The target is a helix-turn-helix domain-containing protein from Rhizobium.

Target sequence: MVFFDRSEAFLCHELVSVNYYLRGEGFDDTQSYMRPPPRLLVAARLLLGQTQTEVAADSGISAKSIFKAENGTAGIVSVEKLMRHYAAKGVSFIEPGSKQGWGIQTDFLQNDYDTESATLGQ

Starting nanobody, numbered sequentially along the chain: QVQLVETGGGLVQPGGSLKLSCAASGSLSSDIYMGWYRQAPGKQRELVATMFSDGSTDSEDSVKGRFTISRDNAKNTVYLQMNSLKPEDTAVYYCNAQDPDEVVPNYWGQGTQVTVSS

Modelled complex:
Amino acid sequence: MVFFDRSEAFLCHELVSVNYYLRGEGFDDTQSYMRPPPRLLVAARLLLGQTQTEVAADSGISAKSIFKAENGTAGIVSVEKLMRHYAAKGVSFIEPGSKQGWGIQTDFLQNDYDTESATLGQ
Amino acid sequence: QVQLVETGGGLVQPGGSLKLSCAASGSLSSDIYMGWYRQAPGKQRELVATMFSDGSTDSEDSVKGRFTISRDNAKNTVYLQMNSLKPEDTAVYYCNAQDPDEVVPNYWGQGTQVTVSS
């Protein structure tokens, strides 16, 4: 078996995703999760039109932690908290597949260009 | 708007020291974060050190113990003291300011070249 060769290059990687378990105590903390790239954390905030300070106020996550997450230096817990915050605000991340990269979508930005543009000047 | 001007780059031998300065002008939030990034030829720009608004700092592991970020509030200036320089520290060093009270928070200086070679 040459799994460590695939580990070396990129574990399958993408075994396509790393499962995330939010069940209670007694569960193994060694579980890992696919985290969106820092650019998508920035994009999520921009989709909401929020400053880092406003995300901090709404989420209870410190502004420093948000800065670190958006710069790729945060730990997994901070990224997971941000993912939960954005999910509660209607922003979700789509894990990559064989033919597409990471994605982002909203449940609120439904207007097309013309409709959205008509309301920007109000 | 924030304007950033870097100074202090130059040519230095391995084991030497340099002190970079970044003077910030314009309307600064008291919450602004200032820091240094660097970019070597053919590589991505990377975060080197950050000075948070509360005075705490953080730095990349490869420079810990060698580089120190500090601030002079009276001059709105941050410094990067770079000691024990190595050839792999050769890069353009950019000052960065991030205003967490803005949606698009980033301001960048023009960069200053640091070259470490014998």
């Amino acid at each position: 078996m040459v799994f460590f060769d695939r580990s070396e290059a990129f574990l399958c990687h993408e075994l396509v995703s790393v499962n995330y378990y939010l069940r209670g105590e007694g569960f193994d903390d060694t579980q890992s999760y696919m985290r969106p790239p820092p650019r998508l954390l920035v994009a999520a905030r921009l989709l909401l039109g929020q400053t880092q300070t406003e995300v901090a106020a709404d989420s209870g996550i410190s502004a420093k932690s948000i800065f670190k997450a958006e710069n790729g230096t945060a730990g997994i817990v901070s990224v997971e908290k941000l993912m939960r915050h954005y999910a509660a605000k209607g922003v979700s991340f789509i894990e990559p597949g064989s033919k597409q990269g990471w994605g982002i979508q909203t449940d609120f930005l439904q207007n097309d260009y013309d409709t959205e543009s008509a309301t920007l000047g109000q | 708007q924030v304007q950033l001007v870097e100074t202090g780059g130059g040519l230095v031998q391995p084991g030497g020291s340099l002190k970079l300065s970044c003077a910030a002008s314009g309307s600064l939030s008291s919450d602004i974060y200032m820091g240094w990034y660097r970019q070597a030829p053919g590589k991505q720009r990377e975060l080197v050190a950050t000075m948070f608004s509360d005075g705490s700092t953080d730095s990349e592991d490869s420079v810990k113990g060698r580089f120190t970020i500090s601030r002079d509030n009276a001059k709105n200036t941050v410094y990067l003291q770079m000691n024990s320089l190595k050839p792999e520290d050769t890069a353009v060093y950019y000052c960065n300011a991030q205003d967490p009270d803005e949606v698009v928070p980033n301001y960048w200086g023009q960069g200053t070249q640091v070259t470490v070679s014998s």

Every structure here, and every gain, loss or tie in binding, is computed rather than measured.

## Mutant 1: CDR3

Problem: Characterise the binding outcome of Asp101→Asn with Val104→Leu.

Solution: Predicted binding improves greatly. Asn101 keeps the aspartate's hydrogen bond to target Thr53 while shedding its charge. Val104 only grazes target Leu46, whereas the longer leucine packs against it, plausibly burying more nonpolar surface. Binder Tyr33 also gains a hydrogen bond to the backbone of target Lys64. Neither substitution can be credited alone, and both enter the working design.

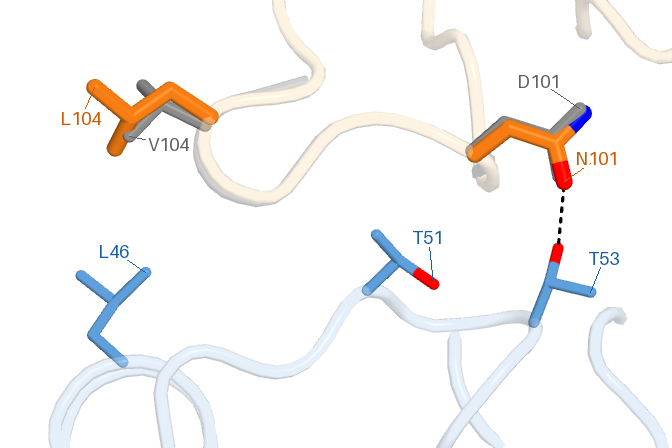
Asp101→Asn and Val104→Leu near target Leu46, Thr51 and Thr53, with old side chains gray, new ones orange and target residues blue. Throughout, dashed lines are the polar contacts of just the one model drawn; only those that persist from model to model count as bonds in the text.

## Mutant 2: CDR1

Problem: Is this binder improved by Ser30→Asp?

Solution: It appears not; predicted binding hardly changes. Neither residue makes a lasting contact with the target, so the added charge probably has nothing to act on. Ser30 stays.

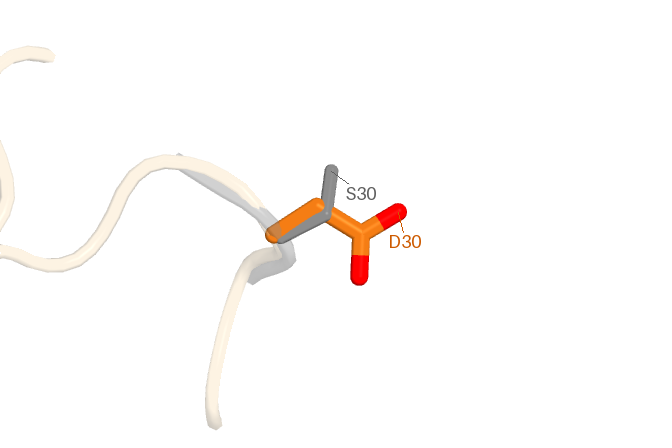
Ser30→Asp, with no target residue close enough to draw.

## Mutant 3: CDR2

Problem: Are Phe52→Thr and Asp54→Ala worth making together?

Solution: Probably not; binding is predicted to fall sharply. In the working design, Phe52 rests against Lys64 and Phe67 on a target helix, and Asp54 forms a salt bridge with that lysine. The mutant removes both ring and charge and has no reliable bound structure, so the two effects cannot be separated. Both substitutions are dropped.

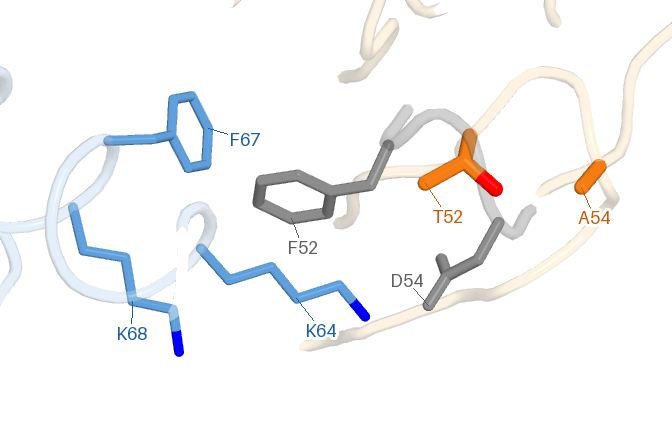
Phe52→Thr and Asp54→Ala beside target Lys64, Phe67 and Lys68.

## Mutant 4: CDR2

Problem: How does Phe52→Val affect the thermodynamic favourability of binding?

Solution: It goes down a long way in the prediction. Valine still touches target Lys64 and Phe67, and binder Gln98 even gains a hydrogen bond to target Asn71. The likely explanation is that a small, branched side chain covers those same partners far less fully than a broad aromatic ring. Phe52 stays.

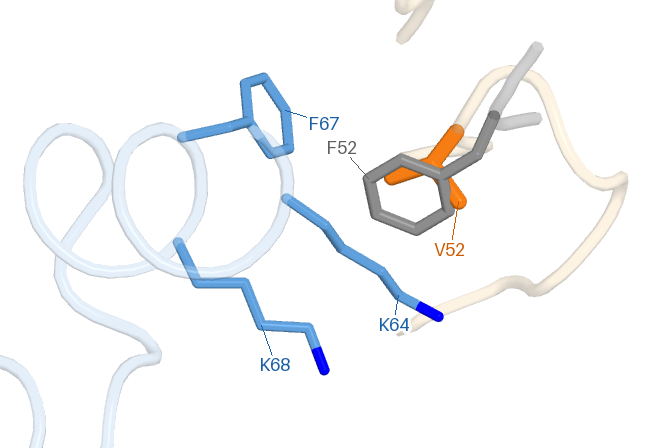
Phe52→Val beside target Lys64, Phe67 and Lys68.

## Mutant 5: CDR2 and CDR3

Problem: What consequence do Phe52→Lys and Pro100→Leu have for binding?

Solution: Modelled binding becomes much weaker, and no dependable complex emerges. Lysine would put a positive charge where the ring meets target Lys64 and Phe67. Pro100 uses its backbone to hydrogen-bond with target Gln52 and Thr53, an arrangement that proline's rigidity may support. Either substitution could be responsible, and neither is kept.

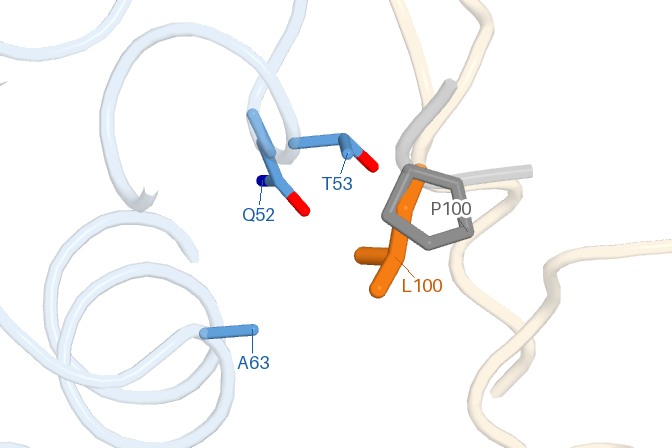
Pro100→Leu near target Gln52, Thr53 and Ala63.

## Mutant 6: CDR3

Problem: Characterise the binding outcome of Gln98→Asp with Glu102→Ser.

Solution: Predicted binding is impaired. Asp98 lies against target Phe67 as glutamine does, and Ser102, like the glutamate, only brushes target Arg45 and Thr51. Binder Tyr33 loses its bond to the target's Lys64 backbone. A carboxylate beside an aromatic ring may be costly, but the change at 102 could also contribute. The pair is discarded.

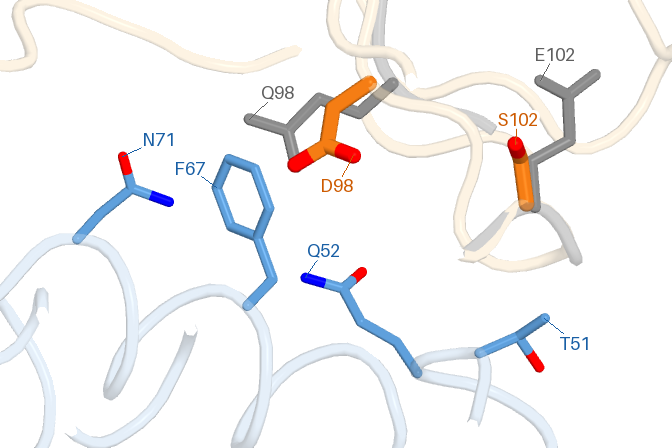
Gln98→Asp and Glu102→Ser with target Thr51, Gln52, Phe67 and Asn71.

## Mutant 7: CDR2

Problem: Is this binder improved by Asp54→Glu?

Solution: It appears not; computed binding is about the same. Both acids form a salt bridge with target Lys64, whose flexible side chain can presumably accommodate the extra methylene. The working design keeps Asp54.

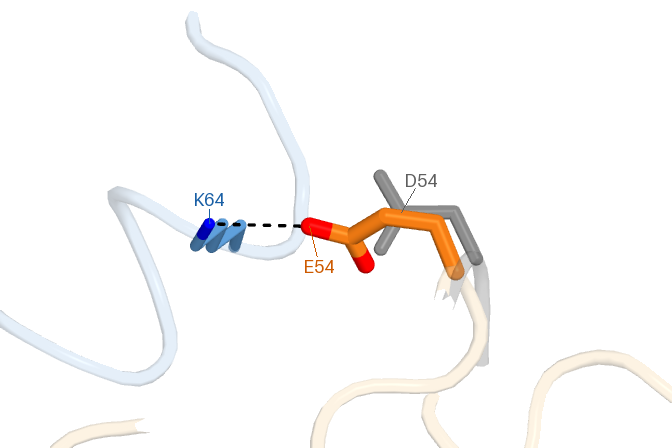
Asp54→Glu beside target Lys64.

## Mutant 8: CDR2

Problem: Is Thr50→Val worth making?

Solution: Probably, yes. A gain in binding is predicted. Both residues sit against target Phe67, but valine offers a methyl in place of a hydroxyl, which may better suit the nonpolar ring. In the binder's framework, Leu47 now packs against target Phe67 and Asn71, and Tyr37 against Asn71. Binder Tyr33 loses its bond to the target's Lys64 backbone, so that bond seems dispensable. Val50 joins the working design.

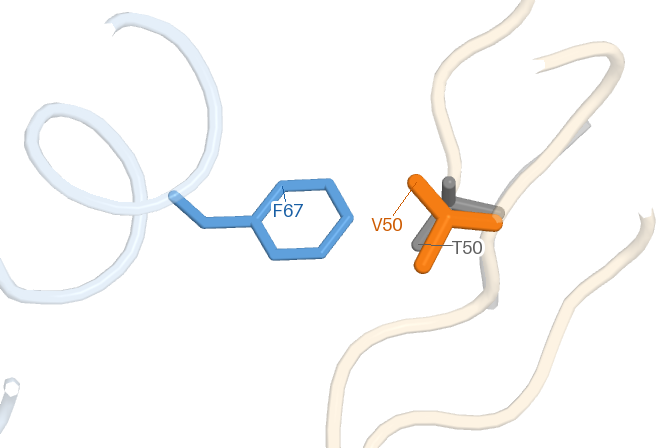
Thr50→Val beside target Phe67.

## Mutant 9: CDR2

Problem: How do Asp54→Ser and Ser56→Gly affect the thermodynamic favourability of binding?

Solution: It is predicted to go down. Asp54 and Ser56 hold target Lys64 through a salt bridge and a hydrogen bond, and neither replacement stays in touch with the target. Binder Leu47 also slips away from target Asn71. Depriving the lysine of both partners is a plausible cause, and the original residues remain.

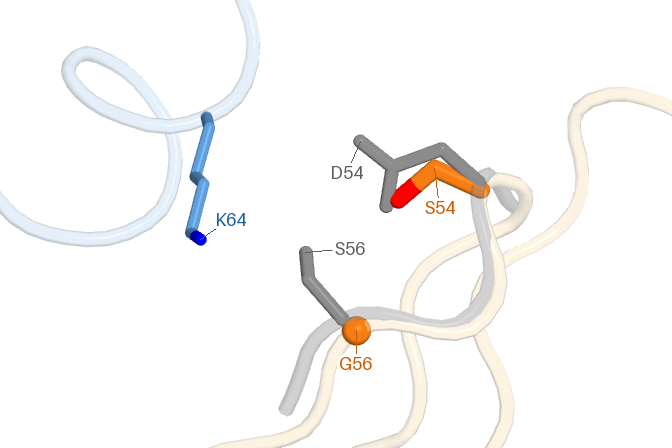
Asp54→Ser and Ser56→Gly near target Lys64.

## Mutant 10: CDR3

Problem: What consequence does Gln98→Asn have for binding?

Solution: Modelled binding becomes stronger. Asparagine keeps the contact with target Phe67 and adds a hydrogen bond to target Gln52, probably because its shorter side chain positions the amide better. The similarly sized aspartate in mutant 6 makes no such bond, suggesting that the neutral amide matters as well as the length. Asn98 is carried forward.

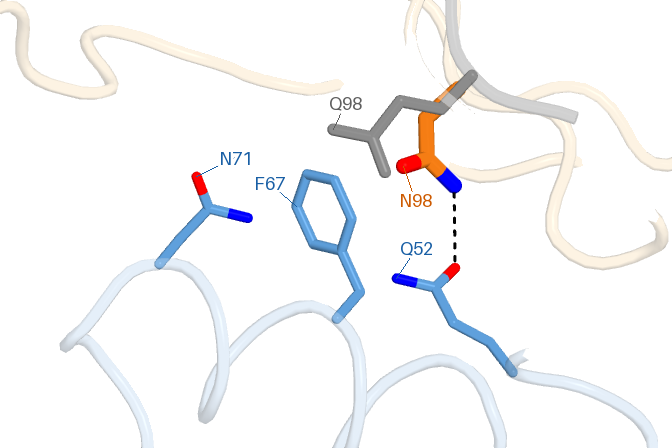
Gln98→Asn among target Gln52, Phe67 and Asn71.

## Mutant 11: CDR2 and CDR3

Problem: Characterise the binding outcome of Phe52→Gln with Pro105→Thr.

Solution: Predicted binding is severely impaired, with no trustworthy placement on the target. In the working design, Phe52 contacts target Lys64, Phe67 and Lys68, while Pro105 only skims target Arg45 and Gln52. Given mutant 4, the missing ring is the likelier cause, although the proline may help shape CDR3. Neither substitution is adopted.

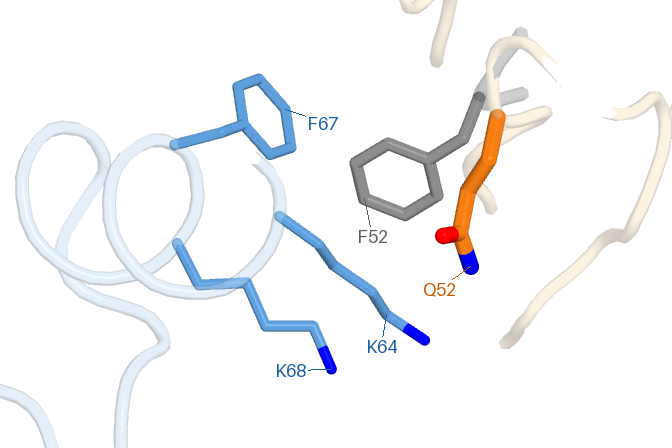
Phe52→Gln beside target Lys64, Phe67 and Lys68.

## Mutant 12: CDR1

Problem: Is this binder improved by Tyr33→Leu?

Solution: It appears not; predicted binding worsens. Leucine still meets target Phe67, but binder Asn98 loses its hydrogen bond to target Gln52. A flat ring may fit here better than a branched side chain and help keep nearby residues in place. Tyr33 stays.

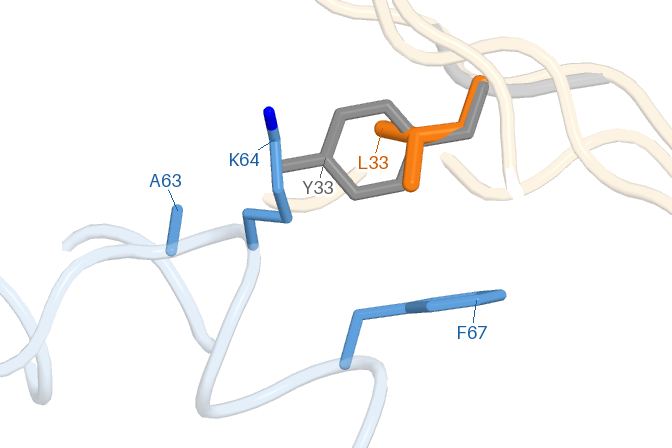
Tyr33→Leu near target Ala63, Lys64 and Phe67.

## Mutant 13: CDR1

Problem: Is Tyr33→Phe worth making?

Solution: Not for binding; little change is expected. Phenylalanine retains the contact with target Phe67 and also packs against target Ala63 and Lys64, without evident benefit. Together with the leucine result, this suggests that the ring matters and the hydroxyl is optional. The working design retains tyrosine.

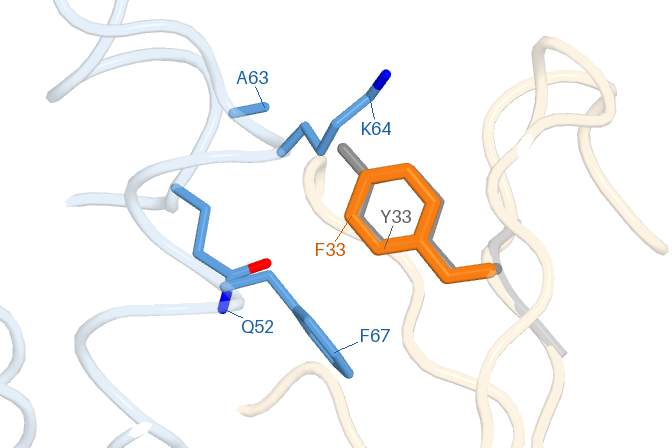
Tyr33→Phe with target Gln52, Ala63, Lys64 and Phe67.

## Mutant 14: CDR2

Problem: How does Ser56→Ile affect the thermodynamic favourability of binding?

Solution: It is essentially unaffected in the prediction. Serine's hydrogen bond to target Lys64 gives way to a glancing contact. That bond seems expendable while binder Asp54 is present, which hints that the loss in mutant 9 owes more to the missing acid, or to removing both partners at once. Ser56 stays.

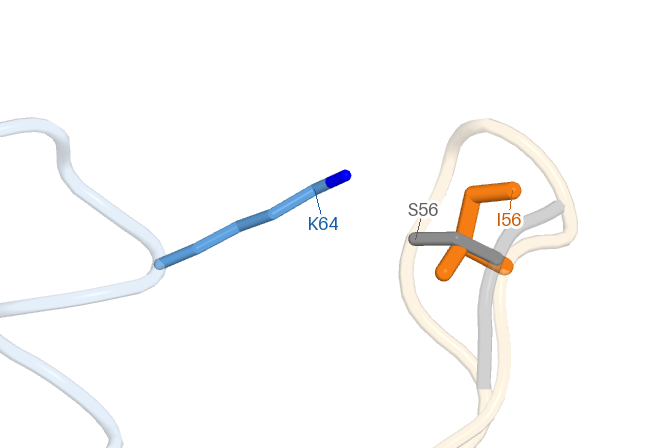
Ser56→Ile near target Lys64.

## Mutant 15: CDR1 and CDR2

Problem: What consequence do Tyr33→Phe and Val50→Thr have for binding?

Solution: Hardly any; computed binding is about level. Phe33 again touches target Ala63, Lys64 and Phe67, and Thr50 meets Phe67 as valine does. Binder Pro100 gains packing against target Gln52, while binder Leu47 loses target Phe67 and the salt bridge from binder Asp54 to target Lys64 disappears. These contacts do not readily explain the tie, and valine's earlier advantage may depend on its neighbours. The working design is unchanged.

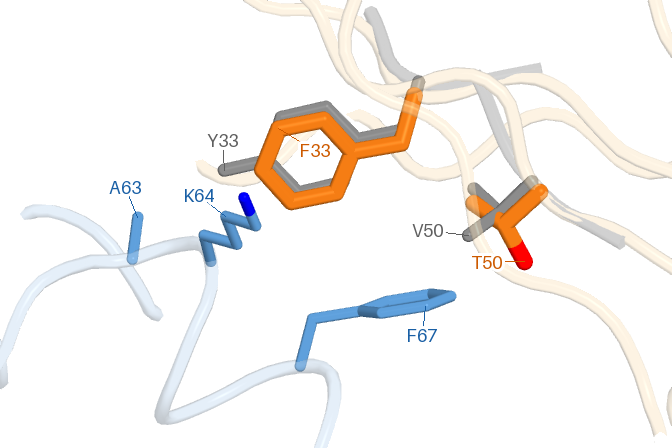
Tyr33→Phe and Val50→Thr near target Ala63, Lys64 and Phe67.

## Mutant 16: CDR2 and CDR3

Problem: Characterise the binding outcome of Phe52→Leu with Pro100→Thr.

Solution: Predicted binding is badly impaired, and the bound arrangement becomes uncertain. Leucine is hydrophobic but lacks the ring that spans target Lys64, Phe67 and Lys68. Threonine may loosen the backbone that bonds to target Gln52 and Thr53. Pro100 is only ever replaced alongside Phe52, so its own importance remains unresolved. Both substitutions are left out.

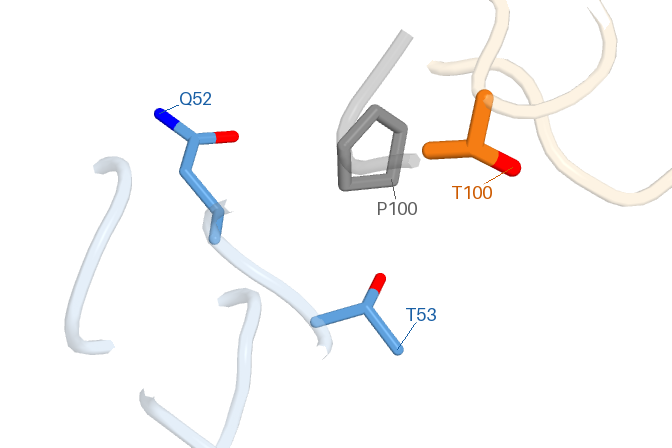
Pro100→Thr, laid onto the working design's pose, near target Gln52 and Thr53.

## What the predictions favour

The best design is mutant 10, carrying Thr50→Val, Gln98→Asn, Asp101→Asn and Val104→Leu. It has a confidently modelled interface and is predicted to bind far better than the starting nanobody.

Final sequence: QVQLVETGGGLVQPGGSLKLSCAASGSLSSDIYMGWYRQAPGKQRELVAVMFSDGSTDSEDSVKGRFTISRDNAKNTVYLQMNSLKPEDTAVYYCNANDPNEVLPNYWGQGTQVTVSS

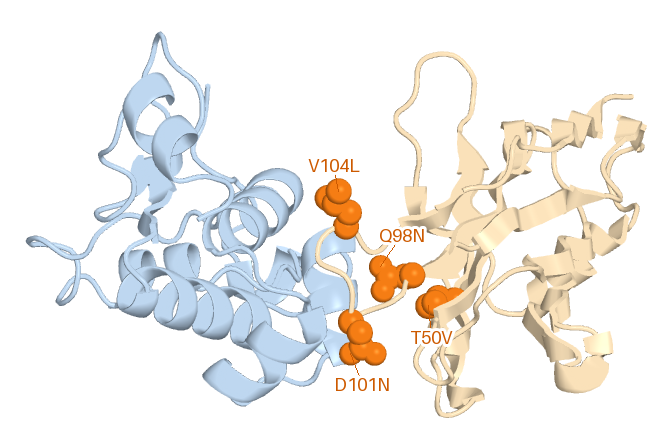
The final complex, with the target pale blue, the binder pale orange and side chains that differ from the start as orange spheres.

Around target Phe67, the predictions favour aromatic and nonpolar packing: phenylalanine at binder position 52, tyrosine or phenylalanine at 33 and, less firmly, valine at 50. Framework Tyr37 and Leu47 extend this patch to target Asn71, though neither is varied.

The target's lysines pair with acids: aspartate or glutamate at binder position 54 for Lys64, and the untested Asp58 for Lys68. Binder position 56 tolerates serine or isoleucine.

In CDR3, the predictions favour Asn98 bonding to target Gln52 and, as a pair, Asn101 at target Thr53 and Leu104 against target Leu46. The backbones of binder Pro100 and Val103 add hydrogen bonds to target Gln52, Thr53 and Arg45.

Above all, the predictions argue against replacing binder Phe52, since every mutant lacking it fares far worse. They also discourage losing the ring at 33, stripping both polar partners from target Lys64, and combining Asp98 with Ser102.